Engineer: The target is an M48 family peptidase from Clostridia: MDYTLRFSNRRTLALQIQKDGSLLVLAPFFTSRERIECFVEEKSLWIEKARKQMQKRRKYPEDPEEIRRLVVKAKELLPQRVAFYSEKMGLKPQRISITKAKTRFGSCSSKKTISFSCFLLLYPPEAVDYVVVHELAHLKYMNHQKEFYRLIEQLMPDYKKRRALLKE

The starting minibinder is: QDYYDDDYEEFEPVLAETEDGELWVFQGVRQDGIMYFFLARVDEDDDIDEALEDADKVEVPPGMSYEEALEYVDEEI

The predicted pose of the binder on its target:
């Protein structure tokens, strides 16, 4: 089985599966080749399952013109939704950006930039608004502790229902 | 202008298994020049995209390359 081998200052062997299905083995310095080969063979079933799981990812339009239309629509709509909820929550970002991210709908940096994927607009308006409120809440609570969800629930008592729309 | 510039880059998600048999998914994102990793423990049947949406976020110390940051985070699990 083909793999890339990397030695590092770690205590245990580990496996990583990349999106393209390539295998990376992370090994402590001085780990024998025999131990590495045995470990990889022992995990062969996991490796094949992990490769299949990586292929079951969300798929979005790849047509550049369709993506361009989504970006334009996102630039028009998302700042308006942010402004609406920003006022209600008393939380204002430093900057809004629109991305072509395929894995995350939104992200909030410690510099208070909120980024949104243009692909978010493929979802119902209720789900879009949830992501907006979710990212605005990160201006106050960096992680997903109880206070984070309480803030969202005060504004959106149905937030769990809205979040479920992103799974479709 | 500043609304979708080069200040945001996402890296491909990675599935990892520790020697203990724990399964993790993590993904690096660079935003405003800061490297973040989203990390979640998962089961074999879990949806990776859903796990990453709810994942914990870890800020990586400044000055690391992506490869250095990946190793940094991998040693944390």
């Amino acid at each position: 089985m083909d793999y890339t081998l990397r030695f590092s200052n770690r205590r245990t062997l580990a496996l990583q599966i990349q999106k393209d299905g390539s295998l990376l083995v992370l090994a402590p310095f001085f780990t024998s080749r025999e131990r590495i080969e045995c470990f990889v063979e022992e995990k062969s079933l996991w490796i094949e399952k992990a490769r299949k799981q990586m292929q079951k990812r969300r798929k979005y339009p790849e047509d550049p013109e369709e993506i361009r239309r989504l970006v334009v629509k996102a630039k028009e709509l998302l700042p308006q939704r942010v402004a609406f909820y920003s006022e209600k929550m008393g939380l204002k970002p430093q900057r809004i950006s629109i991305t072509k991210a395929k894995t995350r709908f939104g992200s909030c940096s410690s510099k208070k930039t909120i980024s949104f994927s243009c692909f978010l607009l493929l979802y119902p308006p209720e789900a879009v608004d949830y992501v907006v409120v979710h990212e605005l809440a990160h201006l106050k609570y960096m992680n997903h502790q109880k206070e984070f969800y309480r803030l969202i629930e005060q504004l959106m008592p149905d937030y769990k229902k809205r979040r479920a729309l992103l799974k479709e | 202008q500043d609304y979708y510039d080069d200040d945001y880059e996402e890296f491909e998600p990675v599935l990892a298994e520790t020697e203990d048999g724990e399964l993790w998914v993590f993904q690096g994102v660079r935003q405003d020049g800061i490297m973040y990793f989203f990390l979640a423990r998962v089961d074999e049947d879990d949806d990776i995209d859903e796990a990453l949406e709810d994942a914990d976020k870890v800020e990586v110390p400044p000055g690391m390359s992506y490869e250095e940051a990946l190793e940094y985070v991998d040693e944390e699990i």

Analyst: All structures and binding effects discussed here are predicted, not measured.

Engineer: Is the binder with E12→R, L15→I and F26→K expected to keep, gain or lose binding?

Analyst: It is likely to lose binding, so the start remains the working design. The binder shifts, with I15 pairing its backbone with target L15 instead of I17. R12 gives up a salt bridge to target K19, and K26 puts positive charge near target R10. Any of these could hurt.

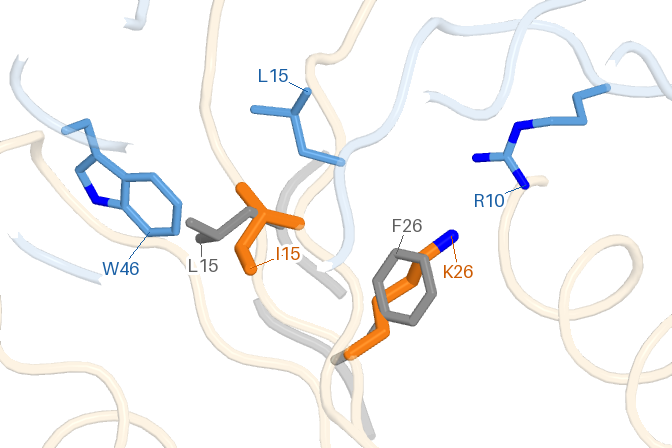
L15→I and F26→K near target R10, L15 and W46, with the old binder overlaid on the new pose, old side chains gray, new ones orange and target residues blue. Dashes in these pictures mark polar contacts in a single prediction; the description keeps to bonds found in a majority of the models.

Engineer: Say whether Q31→E, D49→Y and E50→D raise binding.

Analyst: They don't; predicted binding is flat, and the working design stays. E31 retains hydrogen bonds to target S107 and S115. In the binder's first helix, Y49 loses a salt bridge to target R57 while D50 gains one to target R58, perhaps an even trade.

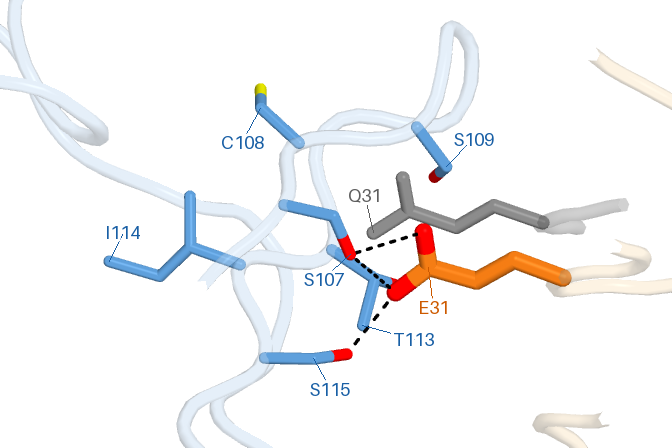
Q31→E beside target S107, S109, T113 and S115.

Engineer: Estimate whether D7→N, P13→G and Y36→W improve, impair or maintain binding.

Analyst: They likely impair it and are dropped. N7 loses the salt bridge to target R95, G13 no longer rests against target R57 and T103, and W36 lacks tyrosine's hydrogen bonds to target S110. The binder also shifts, possibly because glycine loosens its loop.

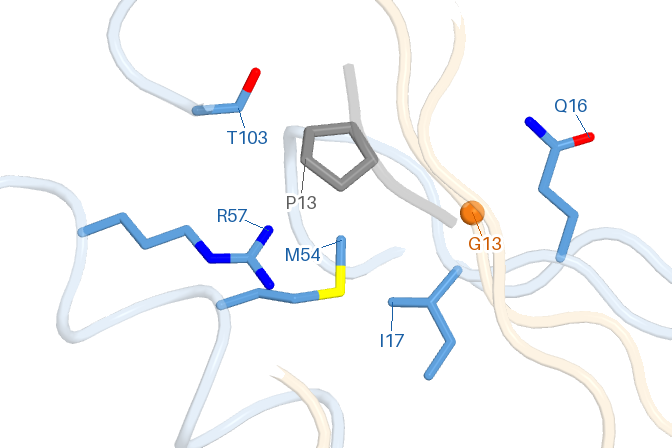
P13→G among target Q16, I17, R57 and T103.

Engineer: Should D2→S, E17→L and K57→E keep, gain or lose binding?

Analyst: A gain is likely, making this the working design. On the binder's second strand, L17 gives up a salt bridge to target K43 but still lies against target K43 and W46. Leucine may suit that aliphatic stem and aromatic ring, though S2 and E57, both only grazing the target, could contribute.

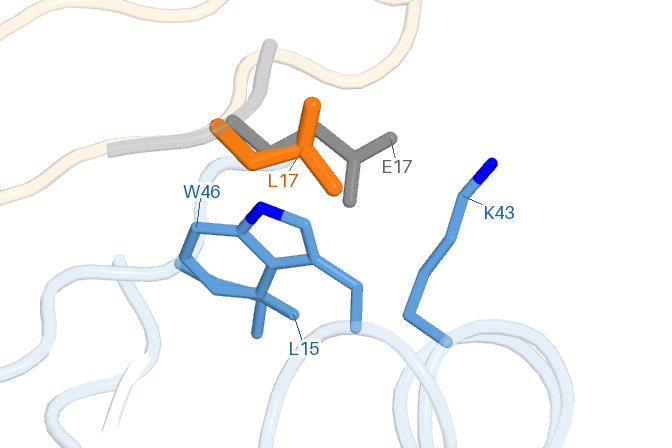
E17→L beside target L15, K43 and W46.

Engineer: Do D6→E and Q27→N raise binding?

Analyst: They do in the prediction, and both carry forward. The shorter N27, on the third strand, hydrogen-bonds to target R104 as well as T103, while E6 loses a salt bridge to target R95. A better-fitting amide is plausible, but neither substitution is tested alone.

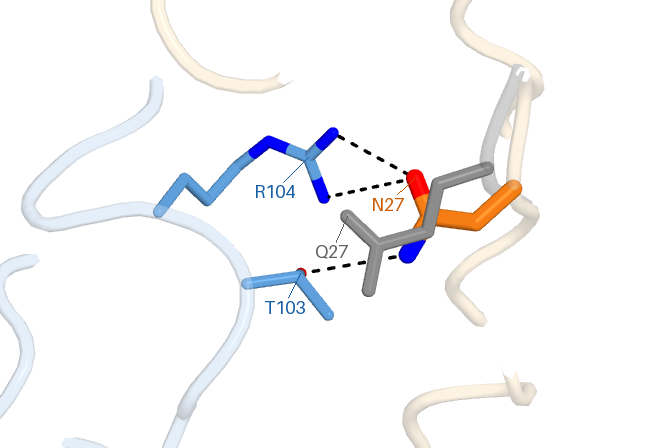
Q27→N beside target T103 and R104.

Engineer: Do L39→V and E53→M improve, impair or maintain binding?

Analyst: They likely impair it, so neither stays. M53 touches target F105, R163 and L166 but loses glutamate's hydrogen bond to the F105 backbone. Binder position 39 has no lasting target contact either way, so any effect there may come through the binder's fold.

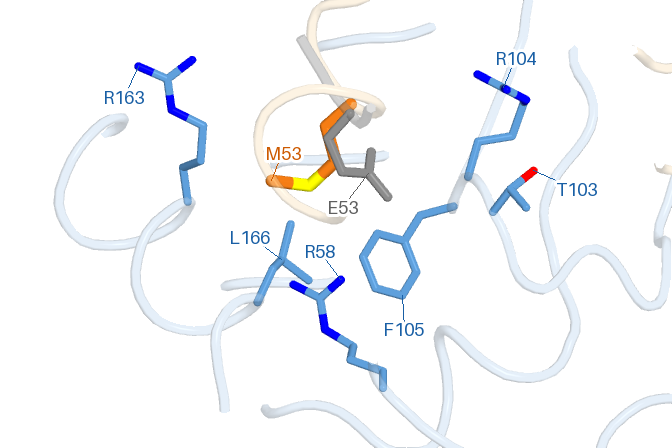
E53→M near target R104, F105, R163 and L166.

Engineer: Is the design with F26→Y and L52→K expected to keep, gain or lose binding?

Analyst: It is likely to lose binding and is set aside. Y26 gains a hydrogen bond to target Q16, and K52 bonds to target T103 and R104. However, binder N27 loses its bond to target R104, and binder I48 leaves target M54 and R57, which may outweigh the additions.

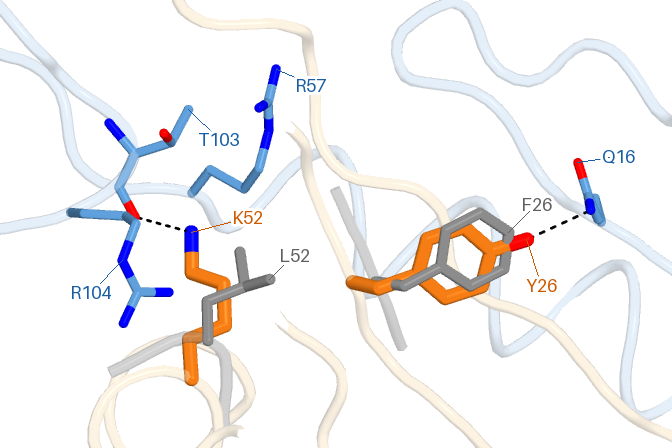
L52→K and F26→Y with target Q16, R57, T103 and R104.

Engineer: Say whether A16→R, T18→D and E53→M raise binding.

Analyst: They don't; computed binding is about level, so the working design stands. R16 reaches target Q16 but approaches the like charge of target R10, and position 18 stays marginal. M53 again loses the hydrogen bond to target F105 while touching target L166.

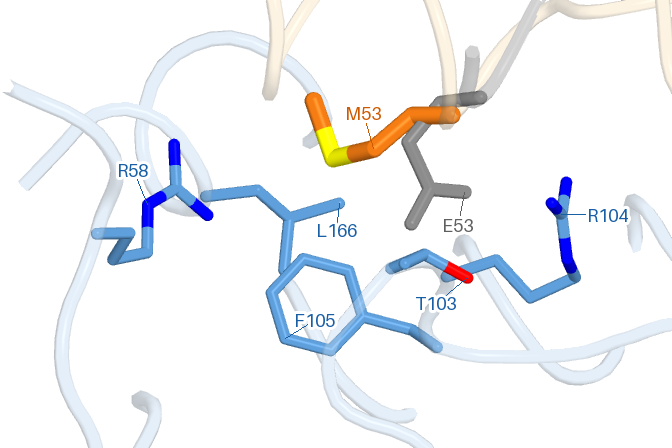
E53→M near target R104, F105 and L166.

Engineer: Estimate whether A16→R and T18→D, now with E57→M, improve, impair or maintain binding.

Analyst: They likely improve it, and all three join the working design. R16 and D18 sit as in the previous design. On the fifth strand, M57 trades a backbone hydrogen bond to target N143 for contact with target M142. That nonpolar pairing, retaining binder E53, or both may explain the difference.

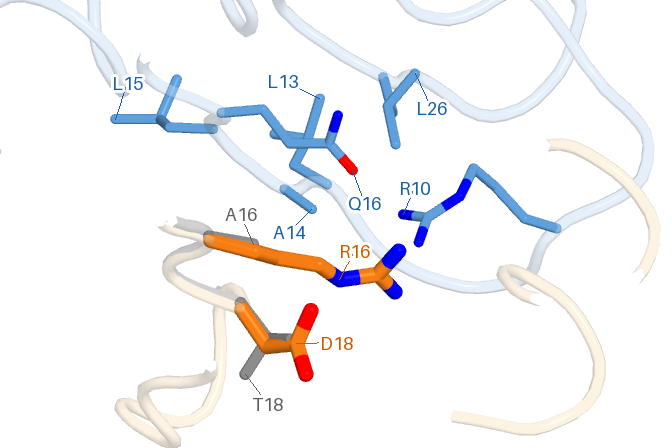
A16→R and T18→D near target R10, L13, A14 and Q16.

Engineer: Should L17→V, I48→E and D49→W keep, gain or lose binding?

Analyst: A large loss is likely, so they are discarded. V17 preserves leucine's contacts. E48 gains a salt bridge to target R57 but leaves target M54, and W49 forfeits salt bridges to target R57 and R58. This helix may need its hydrophobe and acid in their original order.

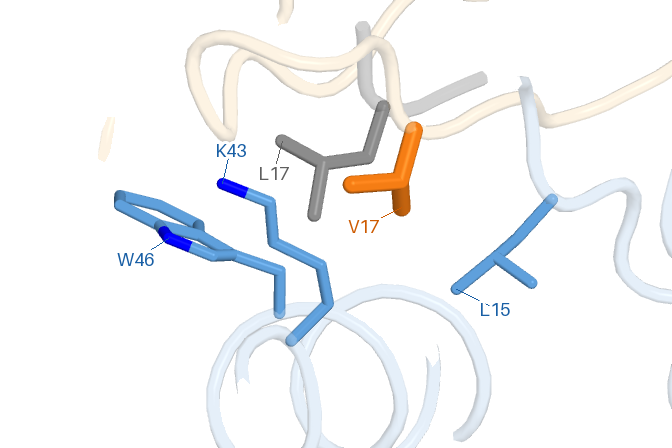
L17→V beside target L15, K43 and W46.

Engineer: Do Y8→L, E19→Y and E59→P raise binding?

Analyst: They don't; they lower predicted binding sharply, and none is kept. L8 loses touch with target A101 and S115. Y19 keeps its backbone pairing with target L13 but cannot form the salt bridge to target R35, and P59 loses a hydrogen bond to target S110. These scattered losses may add up.

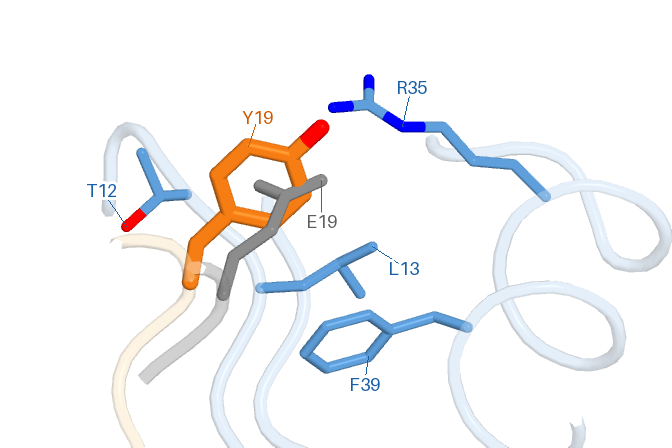
E19→Y among target T12, L13, R35 and F39.

Engineer: Do D32→T and D49→Y improve, impair or maintain binding?

Analyst: They likely impair it, leaving the working design unchanged. In its loop, T32 loses aspartate's hydrogen bonds to target S109, K111 and T113. Y49 rests against target R57 and T103, probably a poor exchange for salt bridges to target R57 and R58.

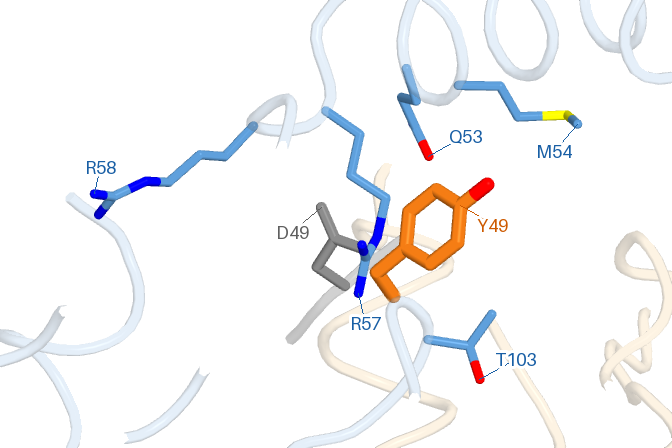
D49→Y near target R57, R58 and T103.

Engineer: Is the design with E19→D, F38→L and E44→K expected to keep, gain or lose binding?

Analyst: It is likely to lose a great deal and is rejected. D19 keeps the charge but loses hold of target L13, R35 and F39, suggesting that reach matters. K44 reverses the charge that pairs with target K49, while L38 still contacts target R104.

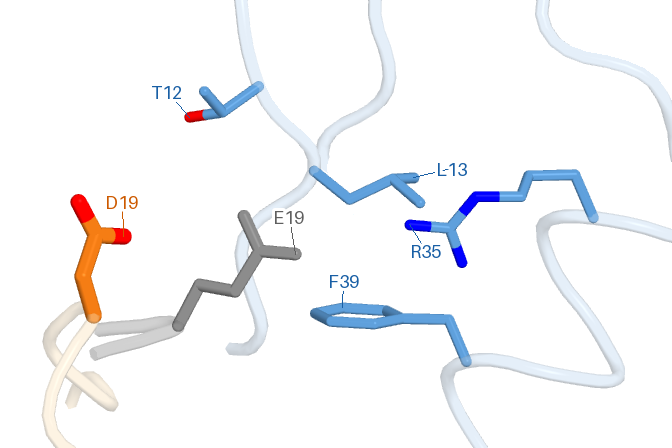
E19→D near target T12, L13, R35 and F39.

Engineer: Say whether E10→K and E12→A raise binding.

Analyst: They don't; modelled binding falls steeply, so both are dropped. K10 loses the hydrogen bond to the backbone of target K102 and only brushes target T103. A12 still touches target K19, without the salt bridge. Both sites have target lysines nearby, which probably favors acids.

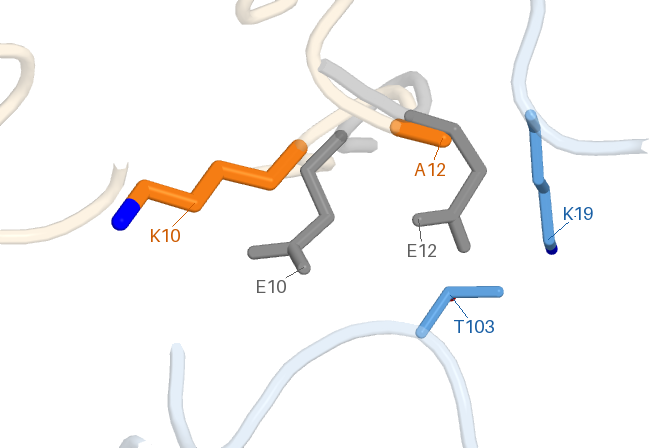
E10→K and E12→A near target K19 and T103, with the old binder overlaid on the new pose.

Engineer: Estimate whether P13→S, V14→F and D46→K improve, impair or maintain binding.

Analyst: They likely impair it severely and are not adopted. S13 replaces proline's fit against target R57 and T103 with a hydrogen bond to that arginine. F14 adds contact with target Q18, while K46 loses a backbone hydrogen bond to target Q53. Lost rigidity and added positive charge are both plausible causes.

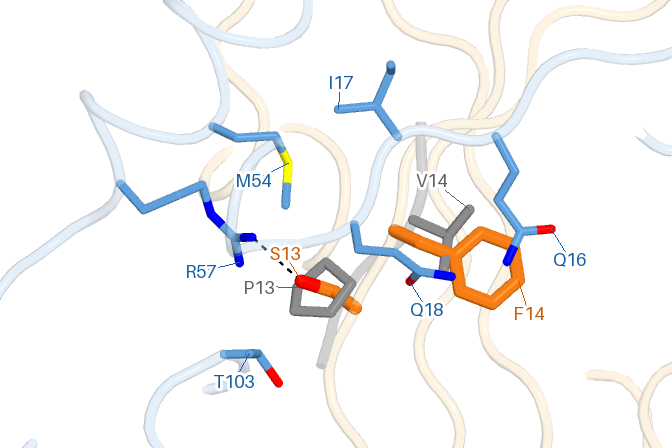
P13→S and V14→F among target Q16, Q18, R57 and T103.

Engineer: Which design is best overall?

Analyst: The working design, carrying D2→S, D6→E, A16→R, E17→L, T18→D, Q27→N and K57→M by way of glutamate. It is predicted to bind far better than the start, with a confidently modelled interface.

Its sequence is: QSYYDEDYEEFEPVLRLDEDGELWVFNGVRQDGIMYFFLARVDEDDDIDEALEDADMVEVPPGMSYEEALEYVDEEI

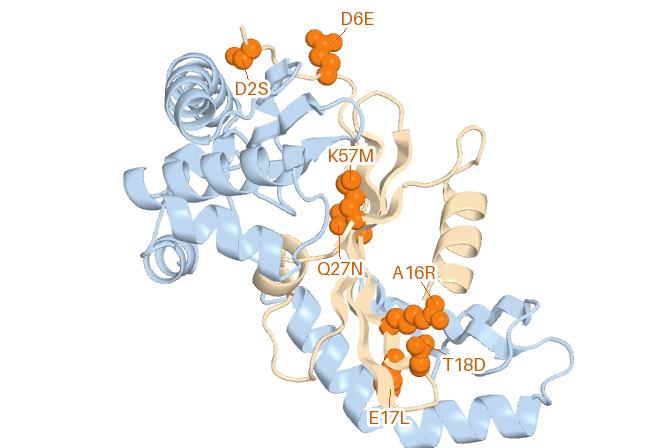
The final complex, with the target pale blue, the binder pale orange and side chains that differ from the start as orange spheres.

Engineer: What does this target want from a binder?

Analyst: The predictions favor acids facing its basic patches: binder E10 by the backbone of target K102, and binder E12, E19, E44 and D49 opposite target K19, R35, K49 and the R57–R58 pair, respectively. Backbone pairing joins binder positions 15, 17 and 19 to target I17, L15 and L13.

They also favor nonpolar side chains at binder L15 and I48 against target M54, binder L17 against target W46, and binder M57 against target M142. Proline suits binder position 13, while binder N27, D32 and Y36 supply hydrogen bonds along target T103 to T113.

Because the substitutions come in groups, individual preferences remain inferences. Still, the predictions argue against reversing the interface acids, shortening or neutralizing binder E19, replacing binder P13, and adding hydrogen bonds at the expense of existing packing.